The starting design is a nanobody of 122 residues, modelled against a carrier domain-containing protein from a Verrucomicrobiota bacterium. None of the binders described here has been made or assayed, and all structures and outcomes are computed.

Target sequence: MNDPENIVAAIYRAVDWINGELPRDRQLIKTTETRLLGSQSVLDSMHLVSLIVTIEREVEDAFGVALTLADERALSMKESPFRSIQSLADYIGILIIDARNG

Starting nanobody: QVQLQESGGGLVQAGGSLRLSCAVSGSNIYVSNMGWYRQAPGKQREFVASISYLGSTNYRDSVKGRFTISRDNAKNTVYLQMNSLKPEDTAVYYCNAKVYRKGDPGPEYDYWGQGTQVTVSS

The predicted pose of the binder on its target:
């Protein structure tokens, strides 16, 4: 089973949900390079938190692992794992393995 | 604390192959991106290849098709398979790893190995 595709798919389901709450000019583009933090991101902080919580739910549904990703400090740092969809997918992959081994 | 150990360098004839390895050790860490850089005498260190935790790769244009980066996440080890080596590939090759500390939602930290010499003779 190819876990990277399934992790990205879970993120994209959450993006689809949040895009339904956003005006068209603020909708996220579904690419791994899409920025979630910093000046290149179109999300305000409320929608970013909502997106992250939705991702937690989608990951739990898909992988059976309950992760706590929402952390105010990490969500505000430009070098955080939450800076882009790619960095977030990598981080989720790490945490899933850690949760299953721990 | 966090240590990177490169191996696999050496002397090889042009057209030959080498495989570099780099293992990352440390407690309470998550290793995210890993990669290889190189530096020839009198030149600046330059990017060679990188690989993300989930396997997304990037290559310097001059090595595409000749070099292949891979990783073993269970061993926190990155590899660089270098084929069709040219004299201009001669350099010290440095492993790079980006690391998150467990329990700290802070930034990635960069770590570097000591380097391994690759010499390609004509």
């Amino acid at each position: 089973m190819n876990d990277p595709e399934n992790i990205v798919a879970a993120i994209y389901r959450a993006v689809d949900w949040i895009n339904g709450e956003l005006p068209r000019d603020r909708q996220l583009i579904k690419t791994t390079e899409t920025r979630l933090l910093g000046s290149q991101s179109v999300l305000d902080s409320m929608h970013l938190v909502s997106l992250i919580v939705t991702i937690e739910r989608e990951v739990e549904d898909a992988f059976g692992v309950a992760l706590t990703l929402a952390d105010e400090r990490a969500l505000s740092m430009k070098e955080s794992p939450f800076r882009s969809i790619q960095s977030l997918a990598d981080y989720i992959g790490i945490l899933i393995i850690d949760a299953r081994n721990g | 604390q966090v240590q990177l150990q490169e191996s696999g360098g050496g002397l090889v004839q042009a057209g030959g192959s080498l495989r570099l390895s780099c293992a990352v050790s440390g407690s309470n860490i998550y290793v995210s991106n890993m990669g290889w850089y190189r530096q020839a005498p009198g030149k600046q260190r330059e990017f060679v290849a990188s690989i993300s935790y989930l396997g997304s790769t990037n290559y310097r244009d001059s090595v595409k098709g000749r070099f292949t980066i891979s990783r073993d996440n269970a061993k926190n080890t990155v590899y660089l398979q270098m084929n069709s080596l040219k004299p201009e590939d001669t350099a010290v090759y440095y492993c790079n790893a980006k690391v998150y500390r467990k329990g700290d939602p802070g930034p990635e930290y960069d770590y570097w190995g000591q380097g391994t010499q690759v010499t390609v003779s004509s």

Numbering runs sequentially along each chain and follows no antibody scheme. The binder's CDR1 and CDR2 lie against a target helix. In CDR1, Tyr30 packs on target Ile94, Leu95 and Asp98 and hydrogen-bonds to Asp98. In CDR2, Ser52 and the Leu54 backbone hydrogen-bond to target Asp90, Tyr53 covers Asp90, Gly93 and Ile94, and Leu54 rests among Pro4, Ile7, Ala89 and Asp90.

In CDR3, Tyr100 packs on target Pro81 and Tyr91 and hydrogen-bonds to Arg83, while Pro105 and Pro107 meet target Asp71 and Met77. Salt bridges join binder Lys102, Asp104 and Glu108 to target Asp98, Arg73 and Arg83, respectively. Each round mutates the parent, the best design up to that point.

## Round 1

Y53F + G106Y scores below the parent, and no reliable binding pose emerges. Binder Gly106 only grazes target Met77 and Pro81, so tyrosine may crowd that spot or restrict a bend in CDR3. Its effect cannot be separated from the loss of the Tyr53 hydroxyl.

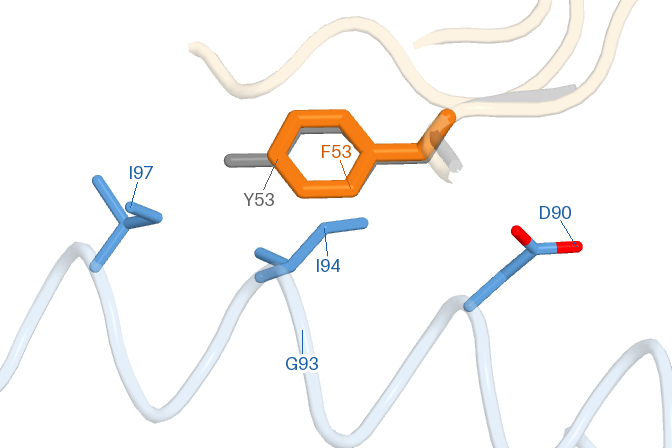
Y53F beside target Asp90, Gly93, Ile94 and Ile97, with the old side chain gray, the new one orange and target residues blue. In every panel, a dashed line is a polar contact in that particular model; the text counts only contacts that most of the models share.

## Round 2

With Y53F + P107D, predicted affinity is essentially unchanged, and the parent stays. Binder Phe53 keeps the tyrosine's contacts and adds target Ile97. Asp107 finds no steady partner where proline met target Met77, and the binder's Pro105 contact and Glu108 salt bridge disappear. Gains and losses may cancel.

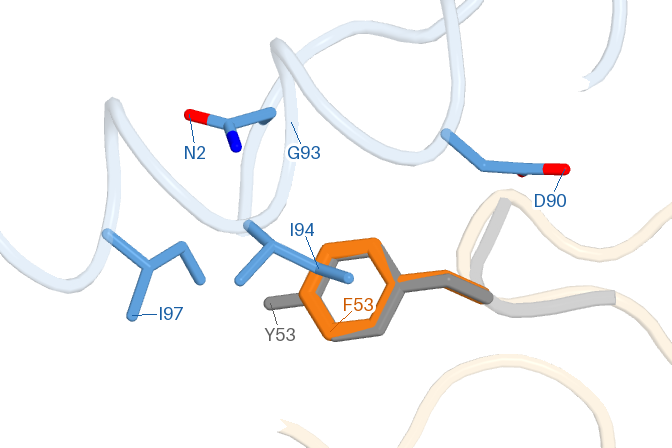
Y53F with target Asp90, Gly93, Ile94 and Ile97.

## Round 3

Y53M + K102Y scores far below the parent. The complex cannot be placed with confidence. Methionine removes the flat ring lying over target Gly93 and Ile94, and tyrosine removes the charge that paired with target Asp98. Either loss could contribute.

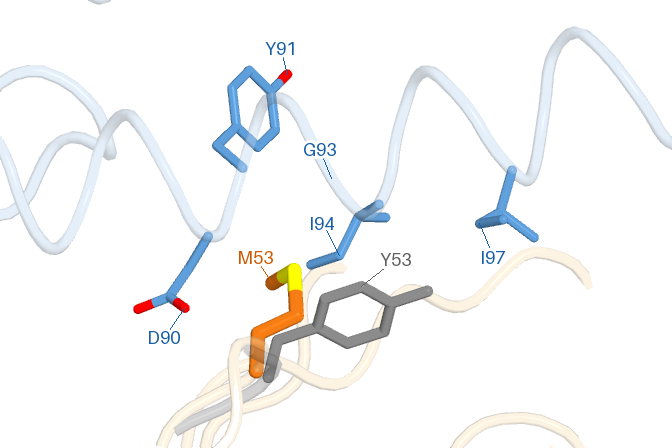
Y53M laid onto the parent's pose, near target Asp90, Gly93 and Ile94.

## Round 4

S32N + Y53F improves the modelled interface and becomes the parent. In the binder's CDR1, Asn32 packs on target Ile94, which the shorter serine hardly reached. Phe53 again adds target Ile97, a nonpolar neighbour suited to a ring without a hydroxyl. Fuller coverage of this helix plausibly explains the pair's gain.

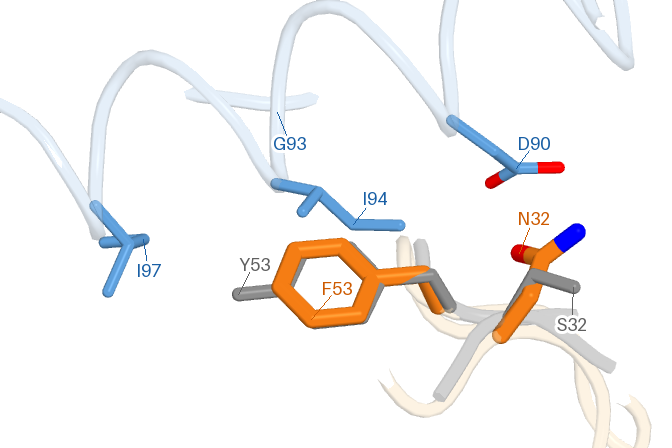
S32N and Y53F with target Asp90, Gly93, Ile94 and Ile97.

## Round 5

Predicted affinity is much lower with Y30N + P105S, and the pose is uncertain. Asparagine is probably too short to reproduce both the packing of binder Tyr30 and its hydrogen bond to target Asp98. Serine also replaces the proline that, in this parent, rests on target Ala74.

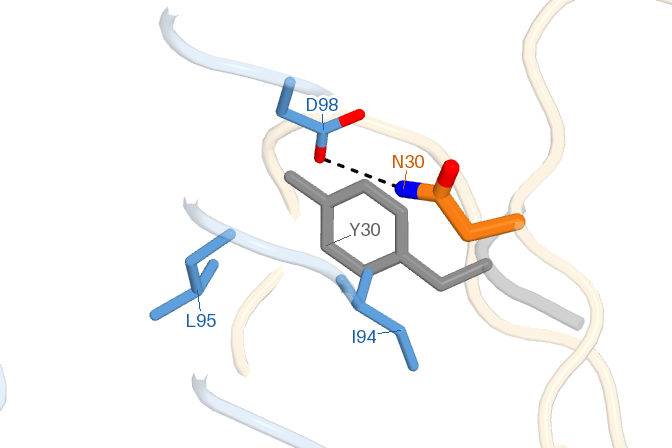
Y30N with target Ile94, Leu95 and Asp98.

## Round 6

The modelled interface deteriorates sharply with F53W + P107L. No dependable pose remains to inspect. Tryptophan may be too broad for the place binder Phe53 occupies over target Gly93, while replacing Pro107, which only skims target Met77 and Glu79, could alter the shape of CDR3.

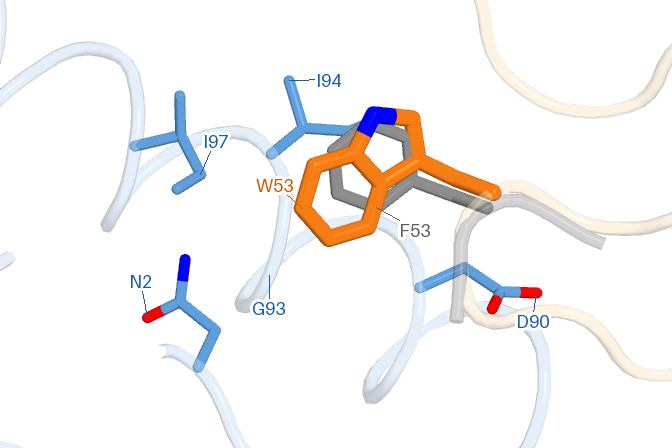
F53W with target Asp90, Gly93, Ile94 and Ile97.

## Round 7

P105L + G106S scores above the parent and is carried forward. Binder position 105 moves from target Ala74 to Leu95, a good hydrophobic match for leucine, and Ser106 packs on target Arg73.

The changes spread further. Binder Phe53 gains a backbone hydrogen bond to target Asp90, Ser56 meets Gln86, and Tyr100 trades Pro81 and Arg83 for Ile94. Binder Tyr30 leaves Leu95. The benefit may therefore come from a reseating of the whole interface.

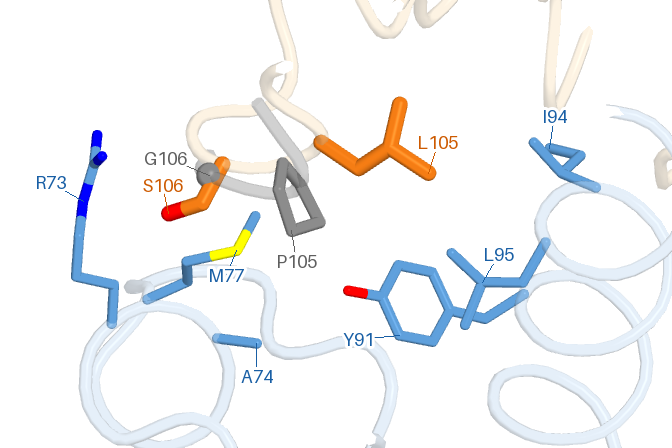
P105L and G106S, with the old binder laid onto the new pose, near target Arg73, Ala74 and Leu95.

## Round 8

Predicted affinity is higher with N28D + P107E, which becomes the parent. Binder residue 28 has no steady contact before or after, and Glu107 only brushes target Arg73 and Met77, so their direct contacts do not explain the result. Elsewhere, binder Tyr100 gains target Met77 and Ser106 hydrogen-bonds to target Asp71, suggesting that CDR3 settles more favorably.

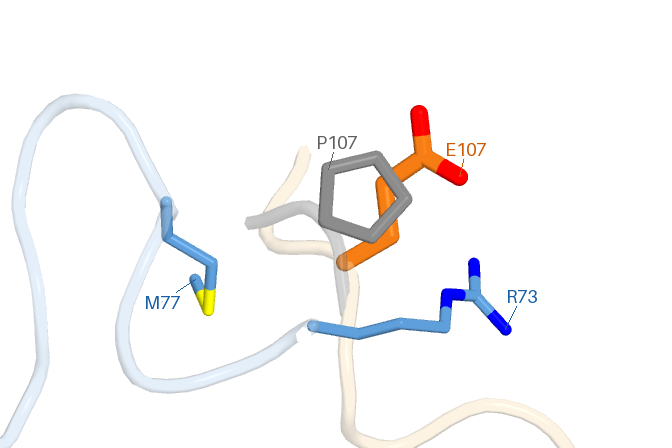
P107E with target Arg73 and Met77.

## Round 9

L54R + L105K scores well below the parent, with no trustworthy pose. Both mutations put a charge where a binder leucine made hydrophobic contacts: Leu54 against target Pro4, Ile7 and Ala89, and Leu105 against target Leu95. The nearby target aspartates apparently do not compensate.

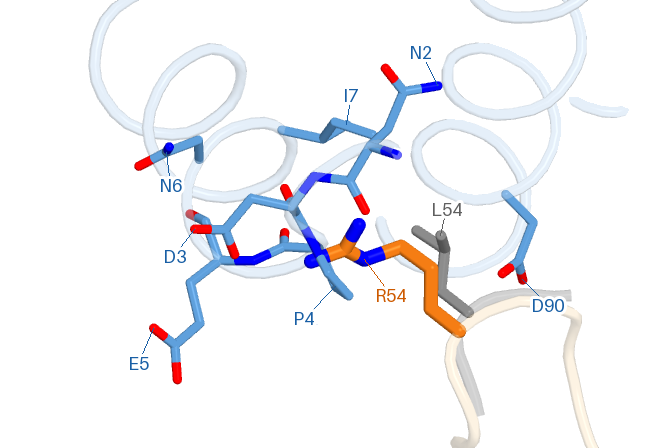
L54R laid onto the parent's pose, near target Pro4, Ile7 and Asp90.

## Round 10

With S52K + L54F, the modelled interface deteriorates greatly, and the binder has no clear placement. Lysine could in principle pair with target Asp90, but is much longer than the serine that hydrogen-bonds there. Phenylalanine keeps position 54 hydrophobic while changing its shape. Crowding at either site is plausible.

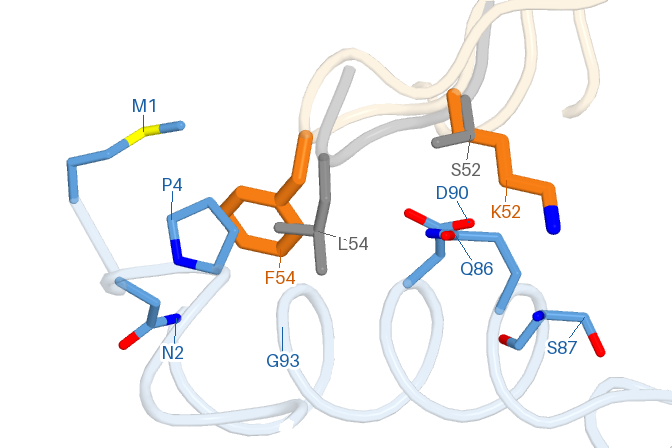
S52K and L54F laid onto the parent's pose, near target Pro4, Gln86 and Asp90.

## Round 11

N32K + S106D gives much lower predicted affinity. Binder Lys32 still packs on target Ile94. Asp106 gains a salt bridge to target Arg73 and contact with Ala74, but sits close to the like charge of Asp71, the serine's former hydrogen-bond partner. Binder Tyr30 also loses the contact it has with target Ile97 in this parent. Repulsion may outweigh the new bridge, although the lysine could share responsibility.

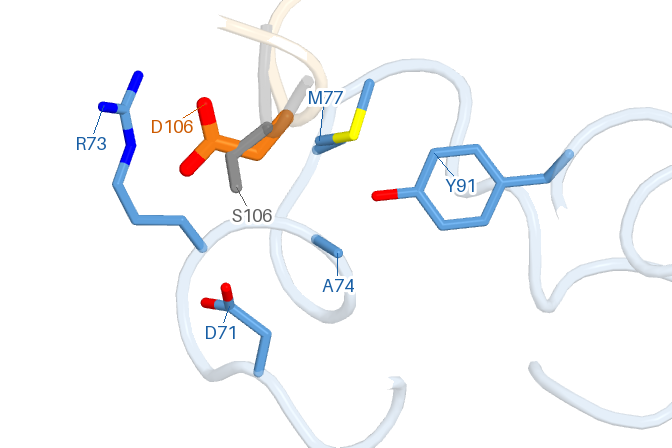
S106D with target Asp71, Arg73 and Ala74.

## Round 12

S52Y + L105R falls far below the parent in predicted affinity and yields no convincing pose. A bulky ring replaces the small serine that bonds to target Asp90. Arginine might reach target Asp98, but seems a poor substitute for the leucine packed on target Leu95.

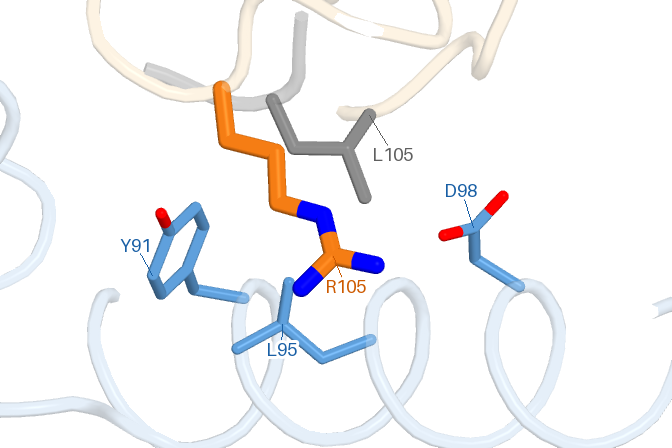
L105R laid onto the parent's pose, near target Tyr91, Leu95 and Asp98.

## Round 13

The modelled interface deteriorates markedly with Y30M + L54Y. Binder Met30 keeps only target Ile94, losing Ile97 and the packing and hydrogen bond to Asp98. Tyr54 retains the leucine's contacts and adds target Asn2 and Gly93, yet the hydrogen bonds from binder Phe53 to Asp90 and Ser106 to Asp71 vanish. Touching more residues at one position does not ensure a better overall fit.

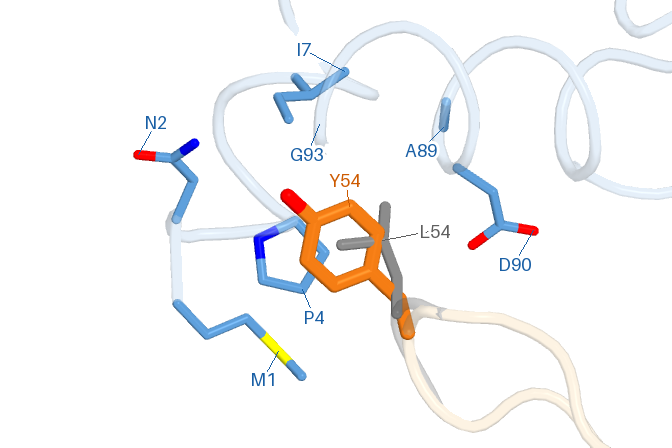
L54Y with target Asn2, Pro4, Ile7, Ala89, Asp90 and Gly93.

## Round 14

Predicted affinity is far lower for L54K + S106I, whose pose is unresolved. Lysine brings a charge to the largely nonpolar site by target Pro4 and Ile7, and isoleucine lacks the hydroxyl with which binder Ser106 bonds to target Asp71. Both may be chemical mismatches.

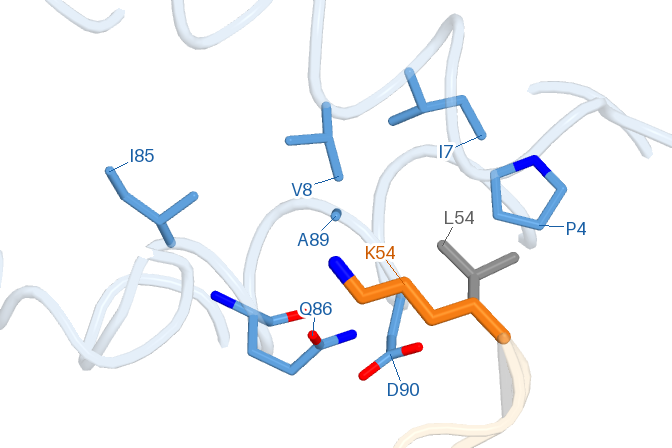
L54K laid onto the parent's pose, near target Pro4, Ile7, Ala89 and Asp90.

## Round 15

L54I + Y100H scores below the parent by a wide margin. Binder Ile54, branched closer to the backbone than leucine, loses target Ile7 and meets target Thr32 and Gln86 instead. The smaller His100 keeps target Ile94 but loses Met77 and Tyr91. Binder Phe53 also leaves Ile94, and Leu105 loses both Leu95 and its backbone hydrogen bond to Tyr91, suggesting a widespread loosening.

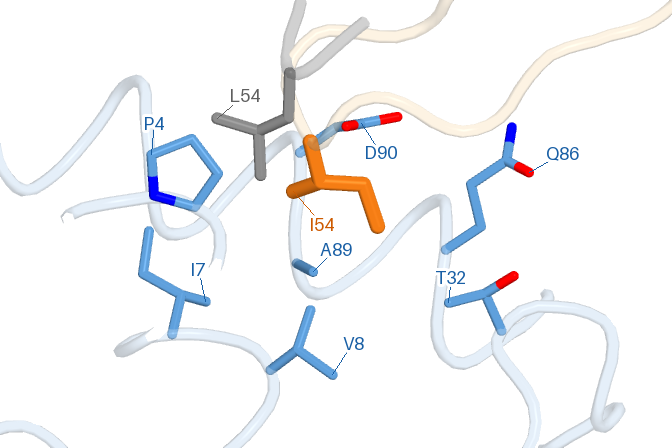
L54I with target Pro4, Ile7, Thr32, Gln86, Ala89 and Asp90.

## Round 16

Y100L + S106R scores about level with the parent, which is retained. Binder Leu100 keeps only target Tyr91, Arg106 has no steady partner, and Tyr30 loses target Ile97. The contacts do not explain why these losses cost so little, but the result shows that neither Tyr100 nor Ser106 is indispensable in the model.

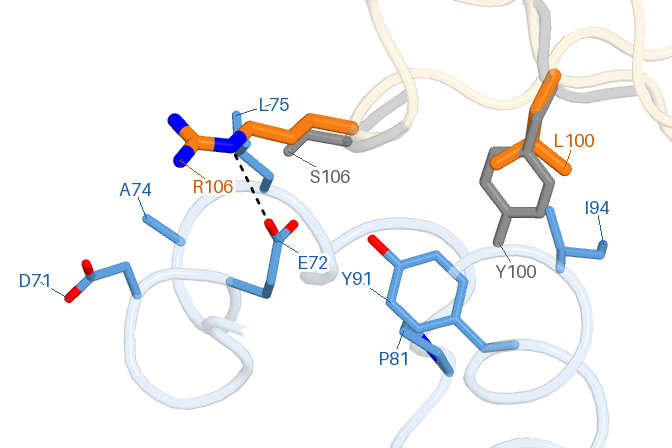
Y100L and S106R with target Asp71, Ala74, Tyr91 and Ile94.

## Round 17

With L54M + K102Y, predicted affinity is lower, and the parent stands. Binder Met54 reproduces the leucine's contacts. Lys102 by now only grazes target Asp98 and Asn101, and tyrosine grazes just Asn101. Binder Leu105 gains target Ile94, but Phe53 loses its backbone hydrogen bond to Asp90. That loss, methionine's flexibility or the removal of a positive charge near Asp98 could contribute.

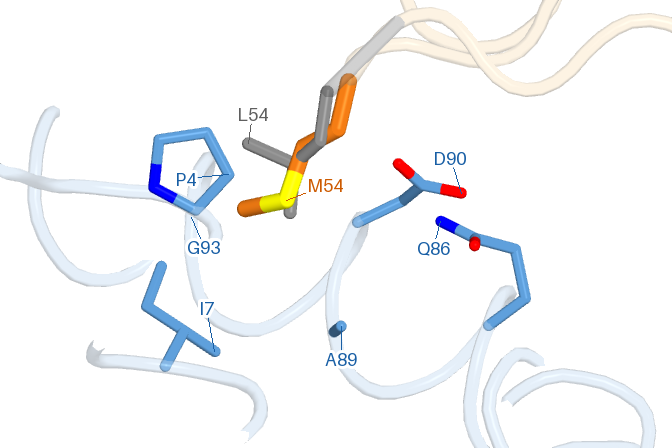
L54M with target Pro4, Ile7, Ala89 and Asp90.

## The resulting design

The best design overall comes from round 8 and carries N28D + S32N + Y53F + P105L + G106S + P107E. It scores far above the starting nanobody, and its interface is modelled with confidence.

Final nanobody: QVQLQESGGGLVQAGGSLRLSCAVSGSDIYVNNMGWYRQAPGKQREFVASISFLGSTNYRDSVKGRFTISRDNAKNTVYLQMNSLKPEDTAVYYCNAKVYRKGDLSEEYDYWGQGTQVTVSS

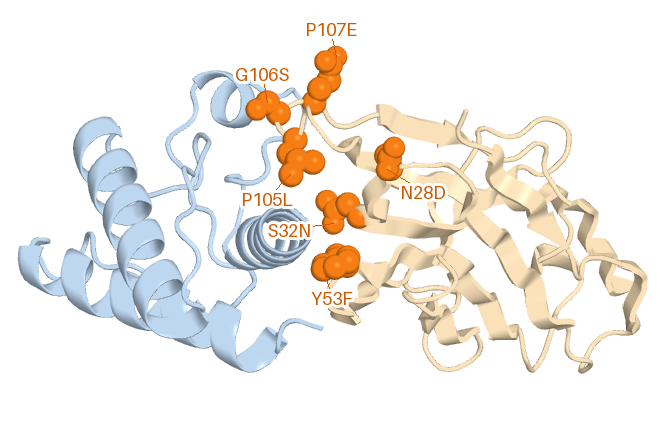
The final complex, with the target pale blue, the binder pale orange and side chains that differ from the start as orange spheres.

## What the target favors

Because mutations came in pairs, preferences at single positions are inferences. The predictions favor close coverage of the target helix from Ala89 to Asp98. Binder Tyr30 supplies a ring and a hydrogen bond to Asp98, Asn32 packs on Ile94, and Phe53 lies over Gly93, Ile94 and Ile97. Target Asp90 takes hydrogen bonds from the small Ser52 and the backbone at 53 and 54. Leucine is favored at binder position 54, against target Pro4, Ile7 and Ala89; every variant replacing it scores lower, even with another hydrophobic residue.

In CDR3, the predictions favor leucine at 105 against target Leu95, aspartate at 104 paired with Arg73, and a neutral hydroxyl at 106 between Asp71 and Arg73. Tyr100 spans target Met77, Tyr91 and Ile94, although leucine there is tolerated together with Arg106. Acidic residues at 28 and 107 help as a pair, with little direct contact.

The modelled results argue against removing the ring at binder position 30, enlarging 52, placing methionine or tryptophan at 53, putting positive charges at 54 or 105, and setting a negative charge at 106 beside target Asp71.